Interviewer: Which surface does this 86-residue minibinder cover on its target, a SUKH-3 domain-containing protein from Actinomycetes?

The target sequence is: MGNRFPVEVERLLLVAGWSPGRAVEADPCLAAWRSLGLDAEAGPVDFVREFDGLFVRHPPYIDAAGVRHWDHTRFDVAGSVQGISPLMHREYSGLAGMDLYPVGENRWHATLLAGADGGLFCGVDNYLLGYFGRLDAVVAEICRGVRPVLVGEWELGSD

The starting binder is: SEEELRRRILRALRRVRPPDSGGYYYYDFDTGEVIFYDYETGEAYYDEDYSLEDYKEYLQFFLYMVFGVNPSIEDVEALLEAAGAL

A model of the two together, with the target as the first chain:
């Protein structure tokens, strides 16, 4: 009671190298974001100071046939900036209605993004999903692989 | 409705789902190959390192995240067949 994260999530974070008070240098993240035309914002900066560089293995999930599957979240600004195209970044930002700061990816290279308002989003193909709630609860959801809420989609080329 | 959800899923499966945001993968039912289409160049090529099984697992993830369904691999296969029959 009173813990920042549920015990299970805290353990996953600790195994990944997180500790209370973790603070890494944000300057490399700022440099990477500038390549997308993004100016520093306190929310994204505070987030990456704590989480950038962590590789968090999710608990396994079970499909409809009872088969276990795995995923992870890699908090990695540099990698996700390199991995996101200008088109995808622009379209996700438009759907969110704010600047989005790439902060990581999962096993399938779905992009985790921090919003200028401090919220968190996940881009999957031409869809944007959003996490809603207090930051600590959102981080716990991300680490557990919990499905966020569909925000919107953009149309892929006309067929 | 269930019918509308299925229709949306099949439409999505006929389109591209990029695993890395620079393009998209799709399954060519005629050749049995997975093809990558690059958004920026408009080029398409086969990716020998990205197997059909990898594609099906990605689709499990995609369908869960976007549509809130929890398919088995067999469910994904049935959906791909239904989409490919179009």
């Amino acid at each position: 009671m009173g813990n920042r994260f549920p015990v299970e999530v805290e353990r996953l974070l600790l195994v990944a190298g997180w500790s209370p008070g973790r603070a890494v240098e944000a300057d490399p993240c700022l440099a990477a974001w500038r390549s997308l035309g993004l100016d520093a914002e306190a929310g994204p900066v505070d987030f990456v100071r704590e989480f950038d560089g962590l590789f968090v293995r999710h608990p396994p999930y079970i499909d409809a046939a009872g088969v276990r599957h795995w995923d992870h979240t890699r908090f990695d600004v540099a990698g996700s900036v390199q991995g996101i195209s200008p088109l995808m970044h622009r379209e996700y930002s438009g759907l969110a209605g704010m600047d989005l700061y790439p902060v990581g990816e999962n096993r399938w290279h779905a992009t985790l993004l921090a919003g200028a308002d401090g919220g968190l989003f996940c881009g999957v193909d031409n869809y944007l999903l959003g996490y809603f709630g207090r930051l600590d609860a959102v981080v716990a959801e991300i680490c557990r692989g919990v499905r966020p809420v569909l925000v919107g989609e953009w149309e892929l080329g006309s067929d | 409705s269930e019918e509308e959800l299925r229709r949306r899923i099949l439409r999505a499966l006929r389109r591209v789902r990029p695993p890395d945001s620079g393009g998209y993968y799709y399954y060519d039912f005629d050749t049995g190959e997975v093809i990558f289409y690059d958004y920026e160049t408009g080029e398409a090529y086969y990716d020998e390192d990205y197997s059909l099984e990898d594609y099906k697992e990605y689709l499990q993830f995609f369908l869960y995240m976007v549509f809130g369904v929890n398919p088995s691999i067999e469910d994904v296969e049935a959906l791909l067949e239904a989409a490919g029959a179009l």

Designer: It covers mostly strands and loops, where the target's Trp108, Val124 and Tyr127 offer hydrophobic surface among the charged Asp63, Arg107, Asp125 and Arg147. All structures and outcomes here are computed, with no affinity measured. Each trial mutates the baseline, the best binder so far.

Interviewer: Suppose the first trial swaps Glu40 to Trp and Met65 to Gln. Is that a predicted upgrade?

Designer: More of a wash, so the baseline stays. Trp40, in a binder loop, reaches the target's Ser85 and Pro86. In the second helix, Gln65 keeps a backbone hydrogen bond to the target's Arg147 but gives up methionine's contact with Val124, Leu129 and Pro148. Gain and loss may cancel.

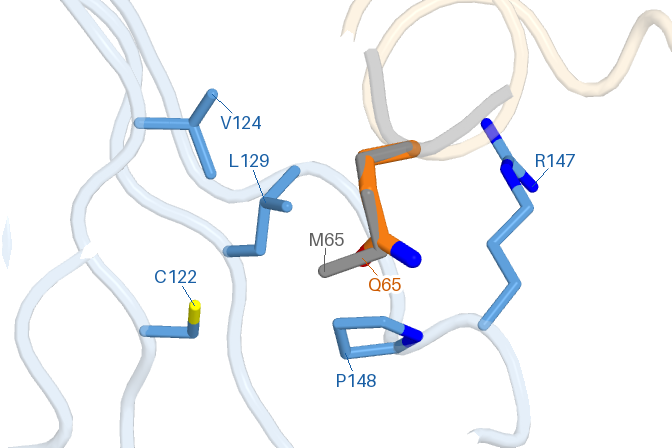
Met65 to Gln near the target's Val124, Leu129, Arg147 and Pro148, with the old side chain gray, the new orange and target residues blue. Each close-up shows one of several predicted models, with close polar atoms joined by dashes; only those that persist from model to model count as bonds in the text.

Interviewer: Does Pro19 to Leu leave predicted binding intact?

Designer: Yes, and improves it, becoming the baseline. Proline, in the binder's first strand, only grazes the target's Trp108, His109 and Ala110. Leucine settles against the target's Met88, a hydrophobic pairing that probably outweighs the binder's Tyr39 leaving that methionine.

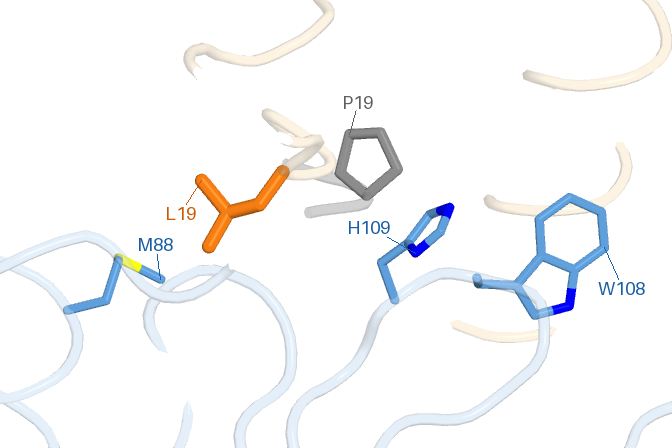
Pro19 to Leu with the target's Met88, Trp108 and His109.

Interviewer: Does Ser72 to Phe compromise binding?

Designer: Yes, in the prediction, so it is dropped. This loop serine rests against the target's Ala65. Phenylalanine meets Asp63 and Ala64 instead, while the binder's Gln60 and Asn70 lose hydrogen bonds to the target's Asp63 and Ile62. The ring may be too bulky here.

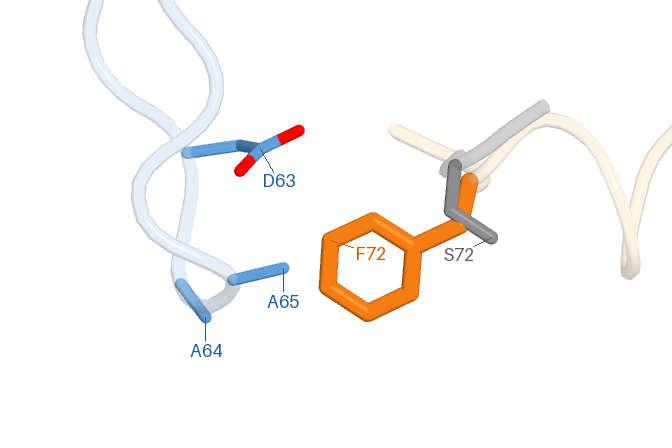
Ser72 to Phe with the target's Asp63, Ala64 and Ala65.

Interviewer: Is Ser21 to Arg a predicted gain, loss or neutral?

Designer: Neutral, and not kept. Neither side chain makes lasting contact with the target from this loop.

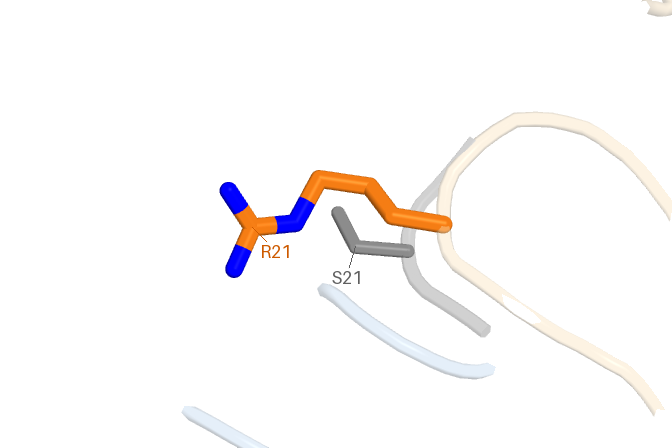
Ser21 to Arg, with no target residue near enough to draw.

Interviewer: In your view, is Glu57 to Tyr with Met65 to Asp a gain or a loss?

Designer: A predicted loss, so both go. Tyr57, in the second helix, lies against the target's His69 and Trp108 but forfeits glutamate's salt bridge to Arg107. Asp65 trades the target's Val124 and Pro148 for Leu129, placing charge on hydrophobic surface. Either could be costly.

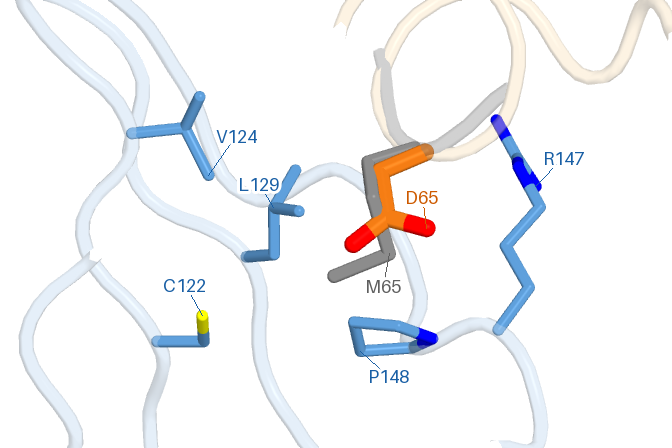
Met65 to Asp with the target's Val124, Leu129, Arg147 and Pro148.

Interviewer: Explain whether Arg14 to Tyr with Phe62 to Tyr gains or loses affinity.

Designer: It loses a great deal of predicted affinity and is discarded. Position 14, in the first helix, has no stable target contact either way. Tyr62, in the second, keeps the target's Asp125 and Tyr127 and adds Val124, while the binder's Leu19 leaves Met88. The hydroxyl may fit poorly, but these contacts hardly explain so large a drop.

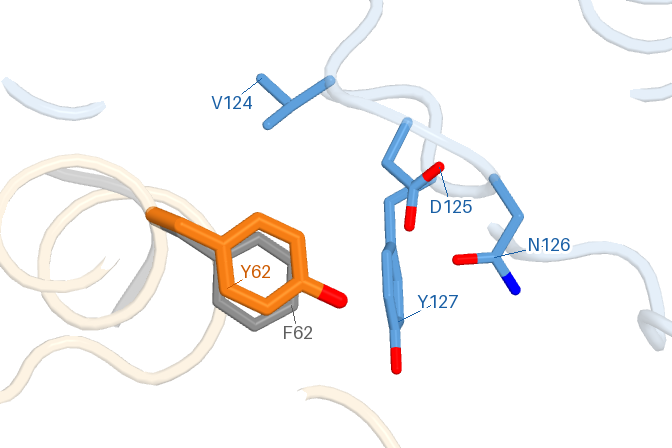
Phe62 to Tyr with the target's Val124, Asp125 and Tyr127.

Interviewer: Suppose we combine Phe62 to Leu, Val66 to Gln and Phe67 to Val. An upgrade?

Designer: No, a steep predicted downgrade, and the baseline stands. Originally these second-helix residues all touch the target's Tyr127, Phe67 only lightly, and Val66 also meets Val124. The variant cannot be placed reliably, so its contacts are unknown. Changing so much hydrophobic surface together may undo the fit.

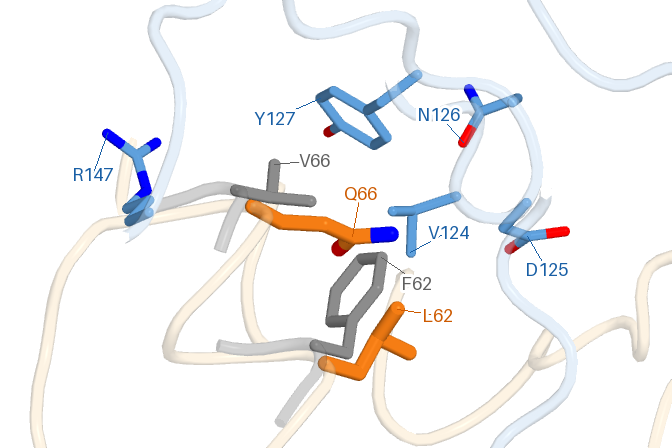
Val66 to Gln and Phe62 to Leu with the target's Val124, Asp125, Tyr127 and Arg147.

Interviewer: Does predicted binding survive Pro18 to Arg, Tyr64 to Gly and Asn70 to Asp?

Designer: Yes, it improves, and all three enter the baseline. Arg18, in the first strand, lies against the target's Trp108, where proline had no lasting partner; arginine's flat, charged end suits aromatic rings. Gly64, in the second helix, surrenders tyrosine's packing and hydrogen bonds with the target's Arg147. Loop residue 70 switches its hydrogen bond from the target's Ile62 backbone to Tyr61. No single mutation can claim the gain.

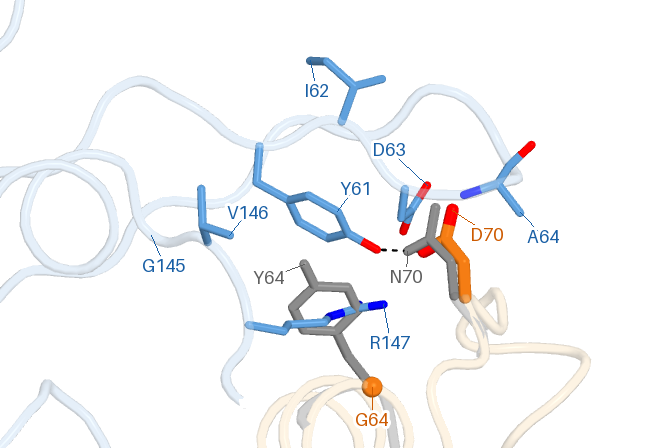
Asn70 to Asp and Tyr64 to Gly with the target's Tyr61, Ile62, Asp63 and Arg147.

Interviewer: Does Ser72 to Tyr compromise binding?

Designer: Yes, it is predicted to, and it is left behind. Serine now skims the target's Asp63, Ala64 and Ala65, and tyrosine skims only Asp63. The contacts say little, but two aromatics faring worse suggests limited room.

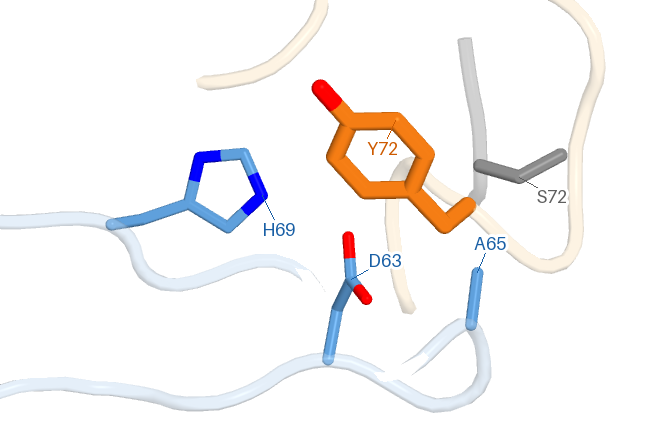
Ser72 to Tyr with the target's Asp63, Ala65 and His69.

Interviewer: How would you label Arg15 to His, Arg18 to Ala and Asp70 to Glu together?

Designer: A predicted loss, so none stays. Position 15, in the first helix, remains marginal. Ala18 cannot reach the target's Trp108, and Glu70 exchanges the hydrogen bond to Tyr61 for a salt bridge with Arg147. Losing the tryptophan contact may matter, though it is not isolated.

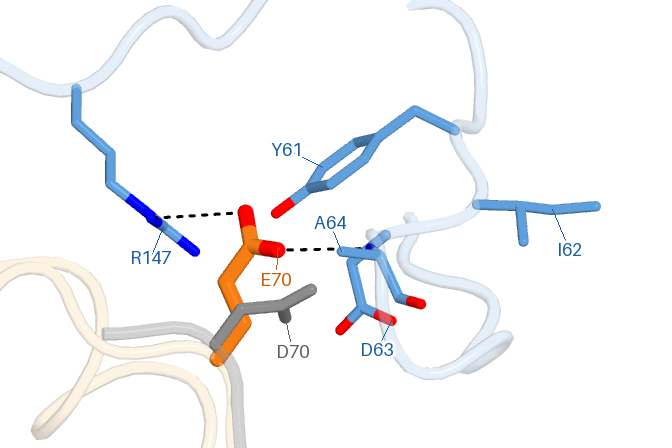
Asp70 to Glu with the target's Tyr61, Asp63 and Arg147.

Interviewer: Do you see Phe62 to Asp as a gain or a loss?

Designer: A large predicted loss, and it is rejected. Phenylalanine leans on the target's Tyr127, whereas aspartate sits close to the target's Asp125. The two negative charges probably repel.

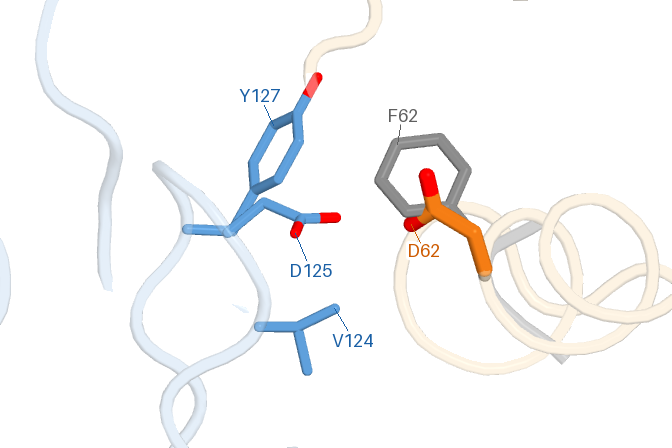
Phe62 to Asp with the target's Val124, Asp125 and Tyr127.

Interviewer: Does Ala12 to Leu with Asp20 to Gln gain or lose affinity?

Designer: Predicted affinity falls sharply, so the baseline holds. Before and after, position 12 in the first helix just brushes the target's Tyr127, and position 20 in the strand brushes His109. The binder's Asp70 loses its hydrogen bond to the target's Tyr61, but the size of the fall is unexplained.

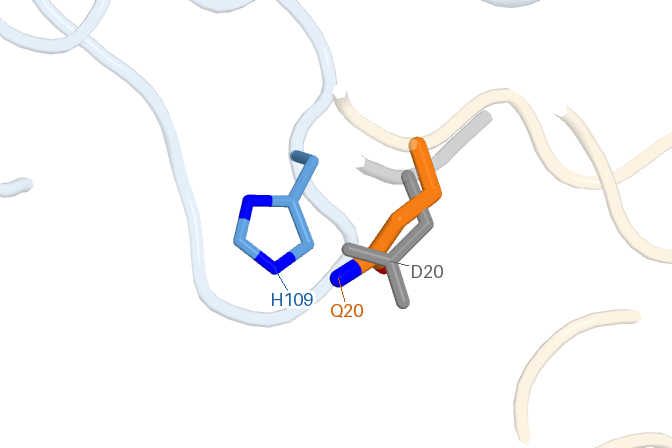
Asp20 to Gln with the target's His109.

Interviewer: Suppose we swap in Asp20 to Thr and Ser21 to Arg. Would that be an upgrade?

Designer: Yes, a predicted upgrade, and the new baseline. Thr20 grazes the target's Met88 instead of His109. Arg21, unlike serine, hydrogen bonds to the backbone of the target's Gln82 and Ile84, and the binder's Asp70 swaps the target's Tyr61 for a backbone bond with Ala64. Arg21 alone was neutral earlier, so its reach may depend on Thr20 or the intervening mutations.

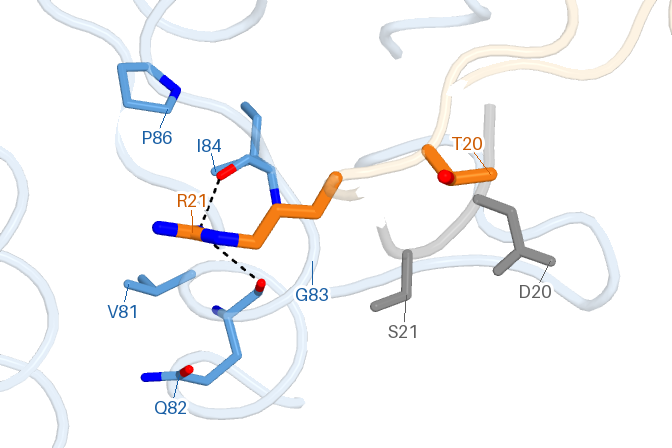
Ser21 to Arg and Asp20 to Thr with the target's Gln82, Gly83 and Ile84, the old binder overlaid on the new pose.

Interviewer: Do Gln60 to Leu, Phe61 to His and Asp75 to Glu leave binding intact?

Designer: No, they badly impair predicted binding and are dropped. In the second helix, Leu60 touches the target's His69 but cannot keep glutamine's hydrogen bond to Asp63. His61 retains the target's Trp108 and hydrogen bonds to Asn106, yet loses phenylalanine's hydrophobic partners Ala110 and Val124. Position 75, in the third helix, loses only a faint contact. The first two mutations look likelier causes.

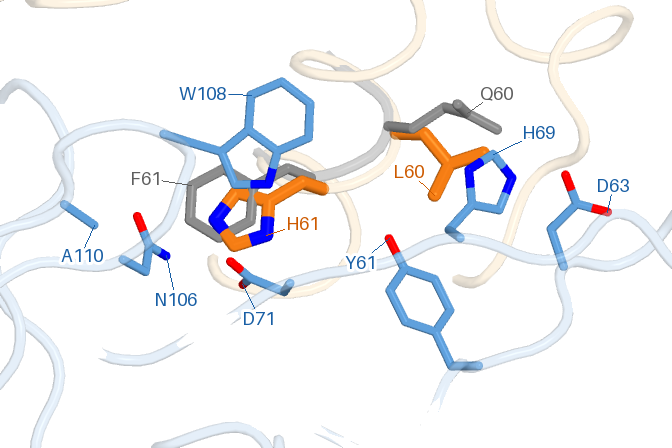
Phe61 to His and Gln60 to Leu with the target's Asp63, His69, Asn106, Trp108 and Ala110.

Interviewer: Does Phe62 to Ala compromise binding?

Designer: No, it matches the baseline in the prediction, though it is not adopted. Alanine gives up the target's Tyr127 and only brushes Val124. The ring seems dispensable here, suggesting that aspartate suffered from its charge more than its size.

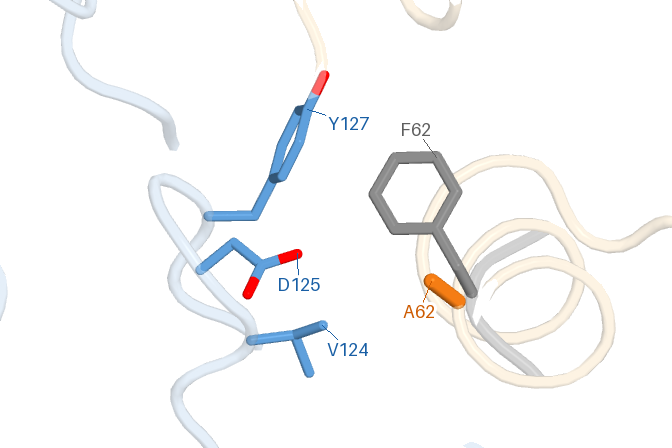
Phe62 to Ala with the target's Val124, Asp125 and Tyr127.

Interviewer: Which design comes out best?

Designer: The one carrying Arg18, Leu19, Thr20, Arg21, Gly64 and Asp70. It is predicted to bind far better than the start, with a confidently modelled interface.

Its sequence is: SEEELRRRILRALRRVRRLTRGGYYYYDFDTGEVIFYDYETGEAYYDEDYSLEDYKEYLQFFLGMVFGVDPSIEDVEALLEAAGAL

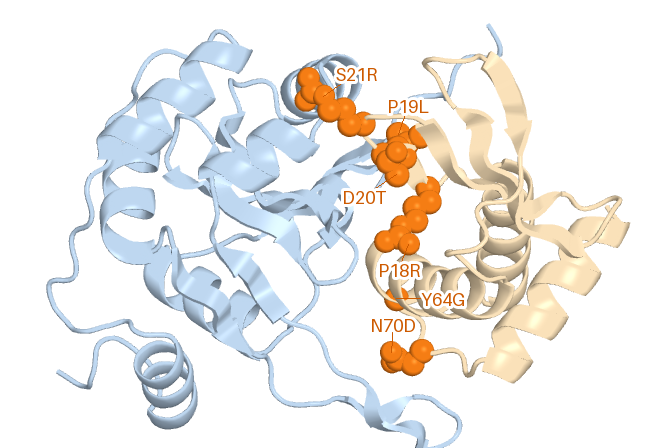
The whole final complex, target pale blue and binder pale orange, with side chains that differ from the start as orange spheres.

Interviewer: What does this target want from a binder?

Designer: The predictions favor a hydrophobic residue at binder position 19, where leucine ends up against the target's Met88, Trp154 and Leu156. Beside it, Arg18 and Arg21 hydrogen bond to the target's backbone, though both arrived with other mutations.

In the second helix, they favor Phe61 against the target's Trp108, Ala110 and Val124, and Val66 against Tyr127, with Glu57 and Gln60 meeting the target's Arg107 and Asp63. The binder's Asp70 finishes in a salt bridge with the target's Arg147. That evidence also comes from combined mutations.

Binder position 62 accepts phenylalanine or alanine, and position 72 does best with its small serine. The predictions argue against negative charge beside the target's Asp125, aromatics at binder position 72 and, less certainly, aspartate at 65.